The surface that this minibinder covered on its target, a universal stress protein from a Planctomycetota bacterium, spanned a helix, a neighboring strand and nearby loops. It offered a hydrophobic patch bordered by charged side chains. All structures and binding effects described here came from computer prediction, not from experiment.

Target sequence: MFSRILVPVDFSPKNERAIATAREMARGKPKGRVTLLHVIEPVEGEWDKELEGFYEKLESRAANEMTRLMESLGDGDFKAESVIVVGNRLKEIVQRAGDHDLVILSSHPIALDDPQRGGLTVSYRAAILAPCPVLLVK

Starting binder: SKKTLRERLEEIKELFKKSTGDGKKILKAMIKALEKMVNAQEEGEDGFSQDHLDFVKDILEELKNSKSPQAKKIAKAIVELLEEL

The predicted pose of the binder on its target:
């Protein structure tokens, strides 16, 4: 159980706890797999030639950041993979969840005295829509 | 209290509408990235996308060398918005 783990990352400090959690759950599972996913979202919803250079810079930065996270994840008896894609972040997470048995999301607490604030963010929406178990790391 | 982030964004949008139009796709894309950041801030989380911030900063760097008074005015307004984030 929990041998194919998807960990969406945005390269923020919150990802450190999510990655550590994935590592602990995959520890000692030679058939285990942890996939780090970063989604670059275009602002126009479609690719545009005039913006290509700016998206290439974003992709290059993402590749560098992903290398650092992959080093921190390690490969302690499990397979580690990374994926960087351009697309809709929620859609990519939910679609890929269908091929995994756990999604670990970097998230945030919701204030008890203002429970309507922050509940429509990608982490909470992905938790509702994903077709597999989801762990929200707050 | 001063201007909200939303008010600053709307002022930037008005400056964009009054520009004479060259390079509009790049400026429009930058403004859309700013709007996504302001929306995230208003939703009560501090997790706006670093990719959107980097995208805006990259475009601002190119705008700083523009000879267009309108582009410089837009760039200044955007820098001031970013300082409030």
């Amino acid at each position: 159980m929990f041998s194919r783990i998807l960990v969406p990352v945005d390269f923020s400090p919150k990802n450190e706890r999510a990655i550590a959690t994935a590592r602990e759950m995959a520890r000692g599972k030679p058939k285990g797999r942890v996939t780090l996913l970063h989604v670059i979202e275009p602002v126009e919803g479609e690719w545009d030639k005039e913006l290509e250079g700016f998206y290439e810079k974003l992709e290059s930065r993402a590749a560098n950041e992903m290398t650092r996270l992959m080093e921190s994840l390690g490969d302690g008896d499990f397979k580690a993979e990374s994926v960087i894609v351009v697309g809709n972040r929620l859609k990519e997470i939910v679609q890929r969840a269908g091929d995994h048995d756990l999604v670990i999301l970097s998230s945030h607490p919701i204030a008890l005295d203002d429970p309507q604030r922050g509940g429509l963010t990608v982490s909470y929406r992905a938790a509702i829509l994903a077709p597999c178990p989801v762990l929200l790391v707050k | 209290s001063k201007k909200t982030l939303r008010e600053r964004l709307e002022e930037i949008k008005e400056l964009f509408k009054k520009s004479t139009g060259d390079g509009k796709k790049i400026l429009k894309a930058m403004i859309k990235a700013l709007e996504k950041m302001v929306n995230a801030q208003e939703e009560g989380e501090d997790g706006f996308s670093q990719d959107h911030l980097d995208f805006v900063k990259d475009i601002l760097e190119e705008l700083k060398n523009s000879k267009s008074p309108q582009a410089k005015k837009i760039a200044k307004a955007i820098v001031e918005l970013l300082e409030e984030l």

At the start, the binder's second and third helices lay across target V43, L51, F54, Y55 and L58, while the loop between those helices reached target K14 and T121.

## Step 1: I26K and Q70I

Taken as a pair, I26K and Q70I appeared to favor binding in the prediction. In the binder's second helix, I26 had rested against target F54. Lysine kept that contact and also reached target E50, plausibly because it combines a hydrocarbon stem with a positive tip. Binder H52 gained a hydrogen bond to the backbone of target E41.

Position 70, in the binder's fourth helix, stayed off the interface, though a contribution could not be excluded. Both replacements entered the running best.

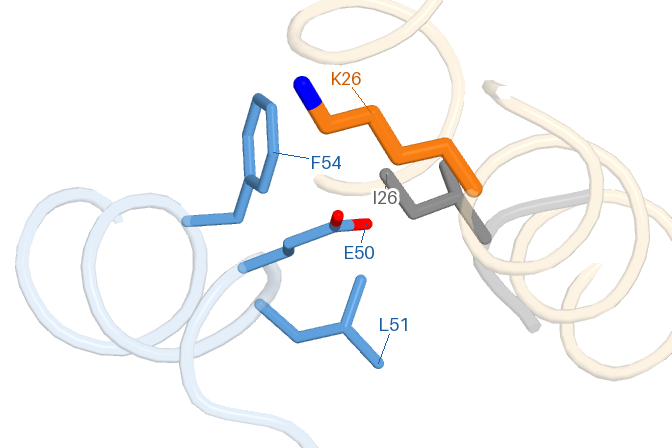
Binder I26K, with the old side chain in gray, the new one in orange, and target E50, L51 and F54 in blue. These views use one predicted model apiece and draw its polar contacts as dashes; the description keeps to bonds found in a majority of the models.

## Step 2: K25H and D58E

For the variant with K25H and D58E, predicted affinity fell sharply relative to the running best. Binder K25 had formed a salt bridge with target D48, whereas the shorter, mostly uncharged histidine only leaned on target E50. In the third helix, binder E58 kept the aspartate's contacts with target F54 and R61 and added a salt bridge to target K57. Binder F55, however, lost touch with target Y55. The losses may have outweighed the new bridge, and the pair was dropped.

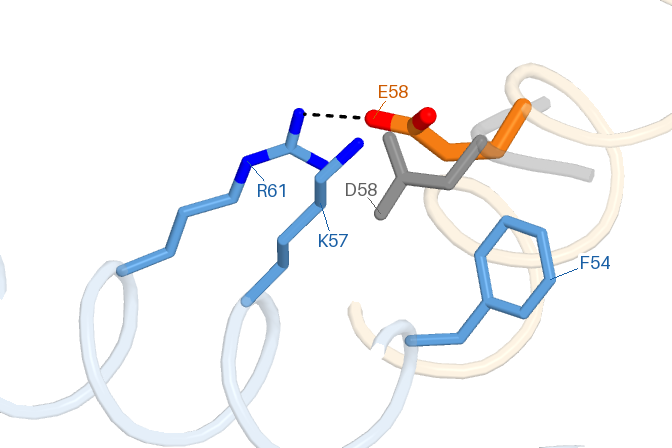
Binder D58E beside target F54, K57 and R61.

## Step 3: K36R and F48Y

When K36R and F48Y were introduced, the prediction showed steady binding. Binder K36, in the second helix, had only grazed target P42 and V43, and arginine formed a hydrogen bond to the backbone of that proline. Binder loop position 48 had no lasting contact with either ring in place. The running best was unchanged.

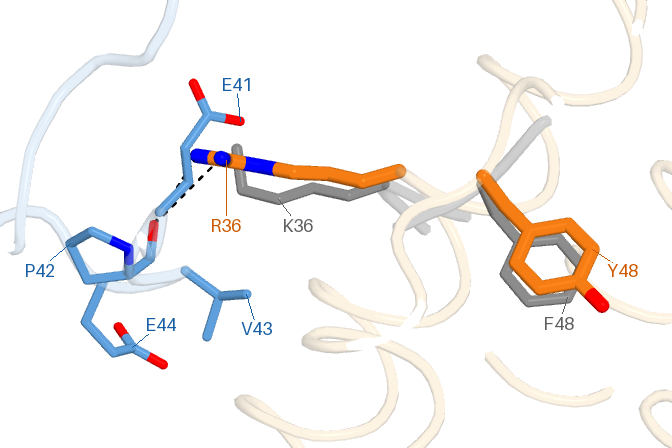
Binder K36R and F48Y with target E41, P42, V43 and E44.

## Step 4: K32V and D51V

K32V and D51V on the binder sent predicted binding far below the running best. Binder K32 had lain against target V43, while binder D51, in the third helix, had hydrogen-bonded to target H38 and touched target L58. The variant could not be placed reliably on the target, so its contacts were unknown. Valine has neither lysine's reach nor aspartate's hydrogen-bonding group, and either loss could have mattered. Both were discarded.

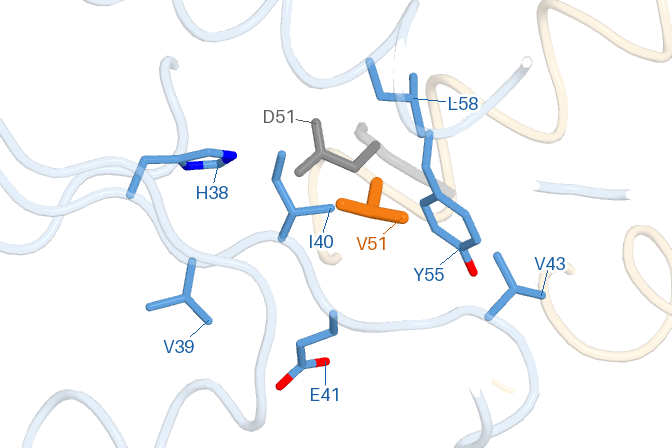
Binder D51V with target residues including H38, I40 and L58.

## Step 5: K25R and K26R

Here K25R and K26R lowered predicted binding greatly. Binder R25 retained the salt bridge to target D48, and binder R26 still met target E50 and F54. Elsewhere, binder D51 picked up target I40, but binder F55 again parted from target Y55. The bulkier arginine tips may have shifted the fit over the hydrophobic patch despite preserving the charge. The lysines stayed.

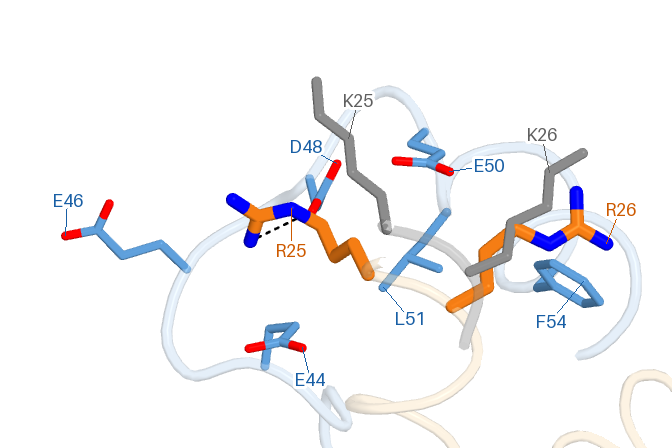
Binder K25R and K26R near target D48, E50, L51 and F54.

## Step 6: E43Q and A75L

With E43Q and A75L, predicted binding improved. At the end of the second helix, binder E43 had only brushed target G118. Glutamine settled against target L120, and the backbone of neighboring binder G44 gained a hydrogen bond to target H108. Binder position 75, in the fourth helix, remained away from the target, although leucine might have firmed up the binder's own fold. The two effects could not be separated, and both replacements joined the running best.

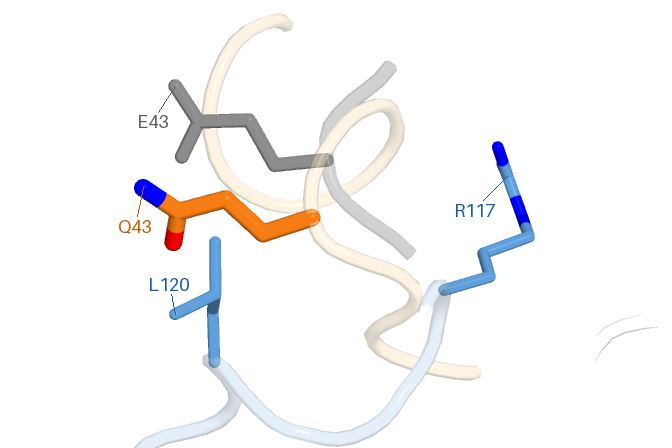
Binder E43Q beside target R117 and L120.

## Step 7: D51E and E62A

Taken together, D51E and E62A appeared to disfavor modelled binding. Binder E51 kept the hydrogen bond to target H38 and the contact with target L58, and now also pressed against the histidine. Binder A62 still touched target F54, as the glutamate had. Binder G44 and D46 both lost their hold on target H108. The extra carbon at position 51 may have nudged the binder out of place, but this pair could not establish that. Neither was kept.

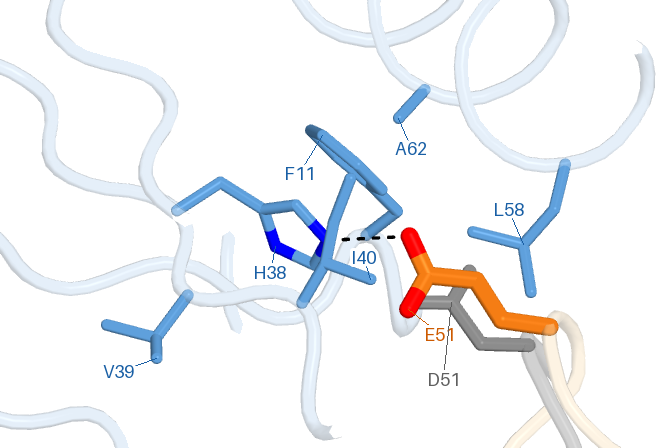
Binder D51E among target residues including H38, I40 and L58.

## Step 8: K36R and D51E

For the K36R and D51E variant, computed affinity fell far below the running best. Binder R36 exchanged contact with target V43 for a hydrogen bond to the backbone of target P42. Binder E51 held target H38 but left target L58. The backbone of binder E42 gained a bond to target R117, while binder G44 and H52 lost theirs to target H108 and E41, respectively. Since K36R had been tolerated in step 3, D51E or the combination was the likelier cause. The pair was rejected.

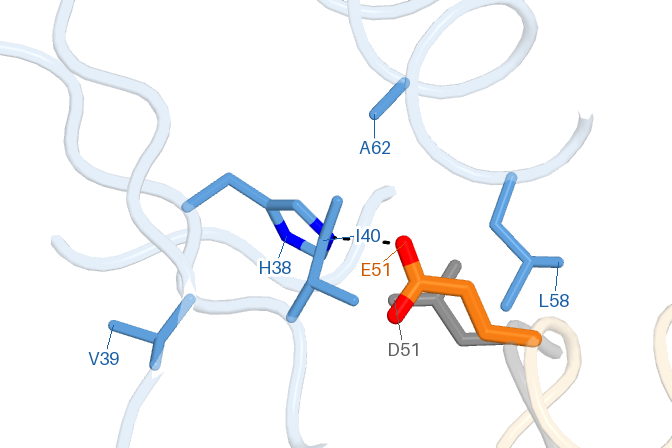
Binder D51E with target H38, V39, I40, L58 and A62.

## Step 9: K32L and F48Y

Introducing K32L and F48Y gave about the same predicted binding. Leucine in the binder's second helix lay against target V43 and E44 just as lysine had, suggesting that this contact relied more on hydrocarbon than on charge. Binder Y48 again found no stable partner. Neither replacement was carried forward.

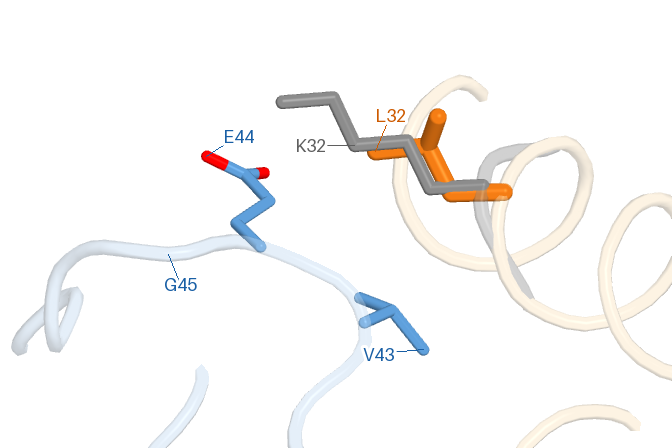
Binder K32L beside target V43, E44 and G45.

## Step 10: K36R and F48Y

K36R and F48Y, now on the binder from step 6, left predicted binding flat. In place of lysine's contact with target V43, binder R36 made a salt bridge to target E41 and a hydrogen bond to the backbone of target P42. Binder Y48 stayed unengaged, and binder G44 lost its bond to target H108. The new polar bonds brought no net gain, perhaps because such groups must give up water to pair. The running best stood.

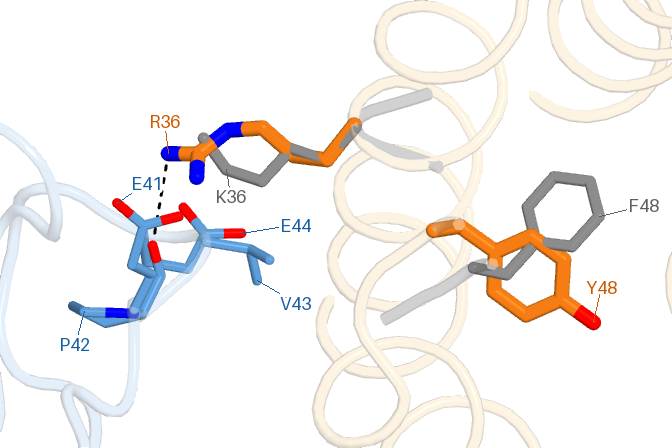
Binder K36R and F48Y shown with target E41 through E44.

## Step 11: E45S and F55Y

Here E45S and F55Y kept modelled binding steady. In the loop, binder E45 had touched target T121 and bonded to the backbone of target V122, but serine scarcely reached the threonine. Tyrosine at binder position 55 preserved the ring's contacts with target V43, F54, Y55 and L58 and added a hydrogen bond to target E44.

Binder A33 and H52 also closed on target V43, binder D46 took over from G44 in bonding to target H108, and binder D51 left target L58. Gains and losses may have cancelled, and the pair was set aside.

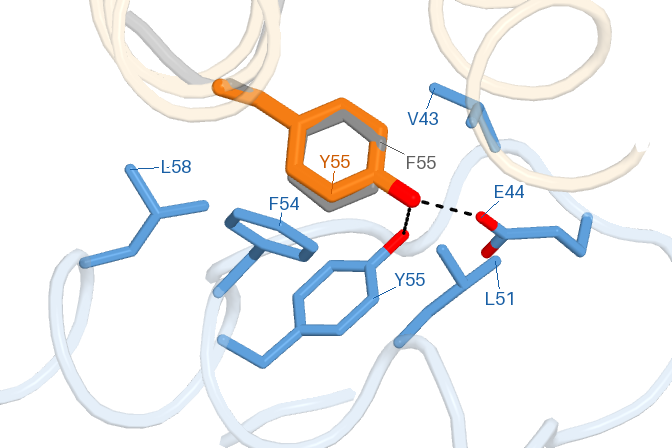
Binder F55Y among target V43, E44, L51, F54, Y55 and L58.

## Step 12: E42D and Q43H

With E42D and Q43H, predicted binding held level. Binder position 42, previously without a regular partner, bonded through its backbone to target R117. Binder H43 rested on target L120 as glutamine had, so that spot seemed to accept either polar side chain. Neither replacement was adopted.

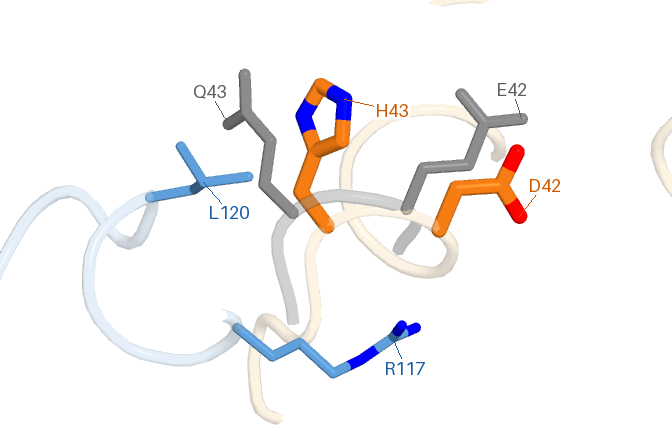
Binder E42D and Q43H near target R117 and L120.

## Step 13: G44D and D51E

As a pair, G44D and D51E appeared to disfavor binding in the prediction. Binder D44 touched target T121 instead of bonding to target H108. Binder E45 moved from target T121 and V122 to H108, which binder D46 no longer touched. Binder E51 again held target H38 but lost target L58. Removing a flexible glycine may have reshaped the loop, though D51E could also account for the decline. Both were dropped.

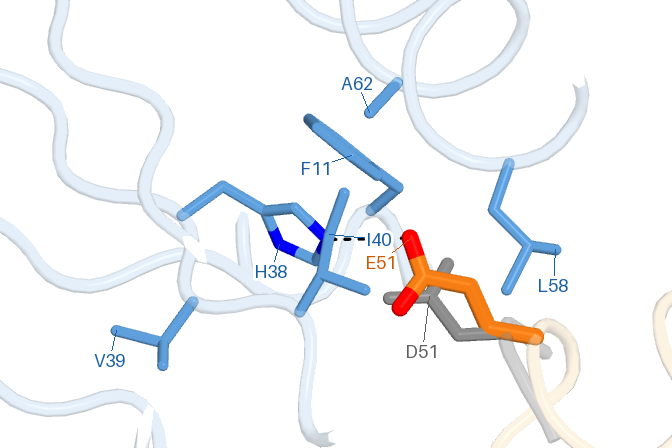
Binder D51E near target residues including F11, H38 and L58.

## Step 14: K32H and D51E

For the variant carrying K32H and D51E, expected affinity dropped steeply against the running best. Binder H32 kept target V43 but lost target E44. Binder E51 retained target H38 and L58, lying against the histidine as well as bonding to it, and binder G44 lost its bond to target H108. These small changes did not explain so large a fall. The variant was discarded.

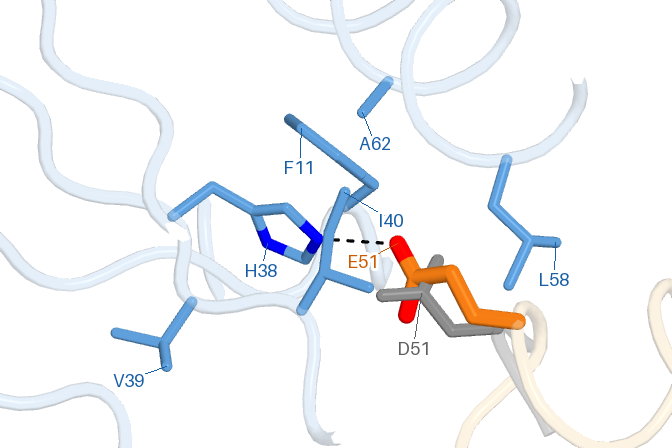
Binder D51E beside target residues including H38, V39 and I40.

## Step 15: Q43E and H52F

Once Q43E and H52F were introduced, predicted binding looked much the same. Binder E43 traded target L120 for a hydrogen bond between its backbone and that of target G118. In the third helix, binder F52 replaced histidine's bond to the target E41 backbone with close contact against target E41 and V43. Binder G44 and D46 both left target H108, suggesting that those contacts were dispensable or compensated. The running best was retained.

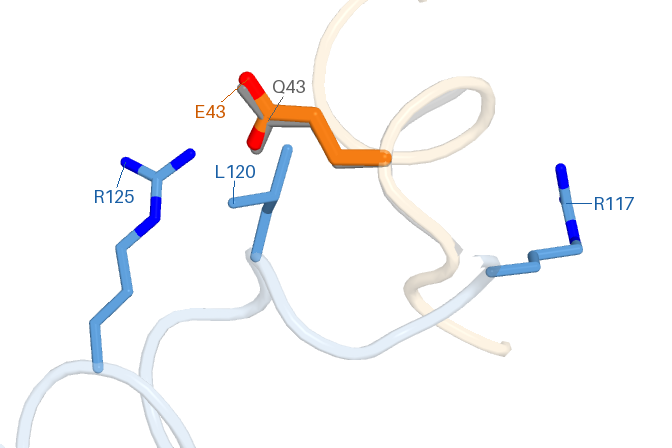
Binder Q43E with target R117, L120 and R125.

## Step 16: A29L and D46E

A29L and D46E on the binder brought computed binding down from the running best. Binder L29, in the second helix, met target L51 as alanine had. In the loop, binder E46 stayed on target H108 but swapped the salt bridge with target K14 for a hydrogen bond to target S123. Binder K25 lost target E50, binder G44 lost target H108, and binder D51 gained target I40. Either the missing bridge or crowding by leucine could have been responsible, and neither replacement was kept.

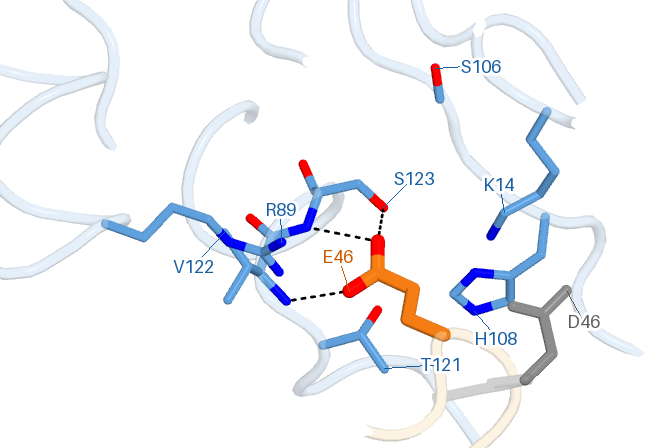
Binder D46E among target residues including K14, H108 and S123.

## Step 17: E42R and D54G

Here E42R and D54G lowered predicted binding. Binder position 42 had no persistent contact with either charge. Binder D54 had lain against target R61, whereas glycine bonded to it through the backbone, and binder A33 gained contact with target V43. Glycine may have loosened the third helix while removing a negative charge near that arginine, although its effect was not isolated. The pair was left behind.

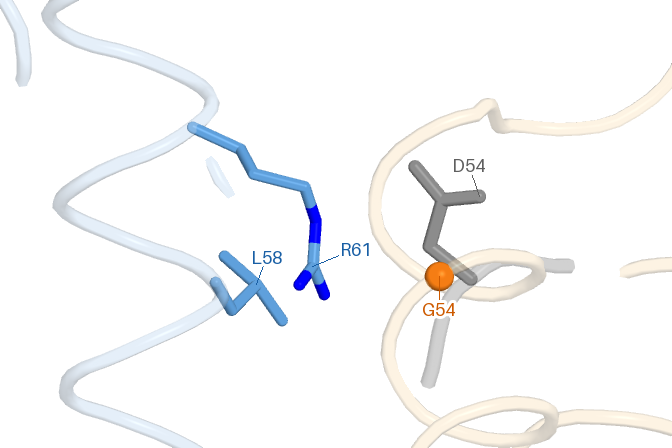
Binder D54G beside target L58 and R61.

## Step 18: A33D and D51N

With A33D and D51N, modelled binding weakened severely, and the binder sat differently on the target. Binder A33 had skimmed target V43, and binder D51 had engaged target H38 and L58, but neither new residue held any consistent contact. A charge beside the hydrophobic valine, the loss of charge beside the histidine, or both might have dislodged the binder. Neither replacement was retained.

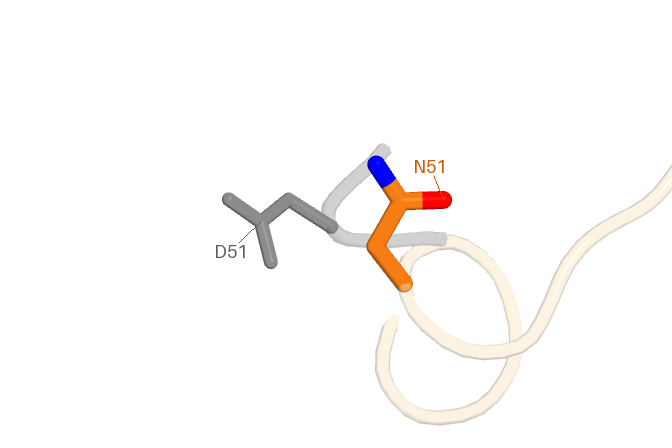
Binder D51N, with the old binder laid onto the new pose and no target residue near enough to be drawn.

## What the predictions favored

The best design overall came from step 6 and carried I26K, E43Q, Q70I and A75L. It was predicted to bind better than the starting design, with a confidently modelled interface.

Final binder: SKKTLRERLEEIKELFKKSTGDGKKKLKAMIKALEKMVNAQEQGEDGFSQDHLDFVKDILEELKNSKSPIAKKILKAIVELLEEL

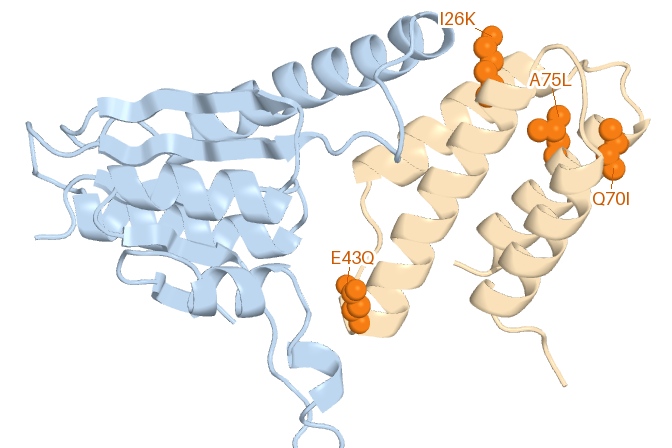
The whole final complex, with the target in pale blue, the binder in pale orange and the side chains that differ from the start as orange spheres.

The predictions favored an aromatic ring at binder position 55, phenylalanine or apparently tyrosine, against target V43, F54, Y55 and L58, with binder A29 and I59 covering more of that patch. Around it they favored complementary charges: binder lysines at 25 and 26 near target D48 and E50, binder aspartates at 54 and 58 near target R61, and binder D46 against target K14. Binder Q43, G44 and E45 followed the target's loops around H108 and L120 to V122.

Binder positions 36, 43, 45, 48 and 52 tolerated some change, as did position 32 with leucine, but extra polar bonds did not reliably improve predicted binding. The clearest preference was for aspartate at binder position 51, facing target H38. Every variant that lengthened it or removed its charge fared worse, although each also carried a second replacement. With the same caution, the predictions argued against replacing binder K25, enlarging binder positions 29, 44 or 46, placing a negative charge at binder position 33, or putting glycine at binder position 54.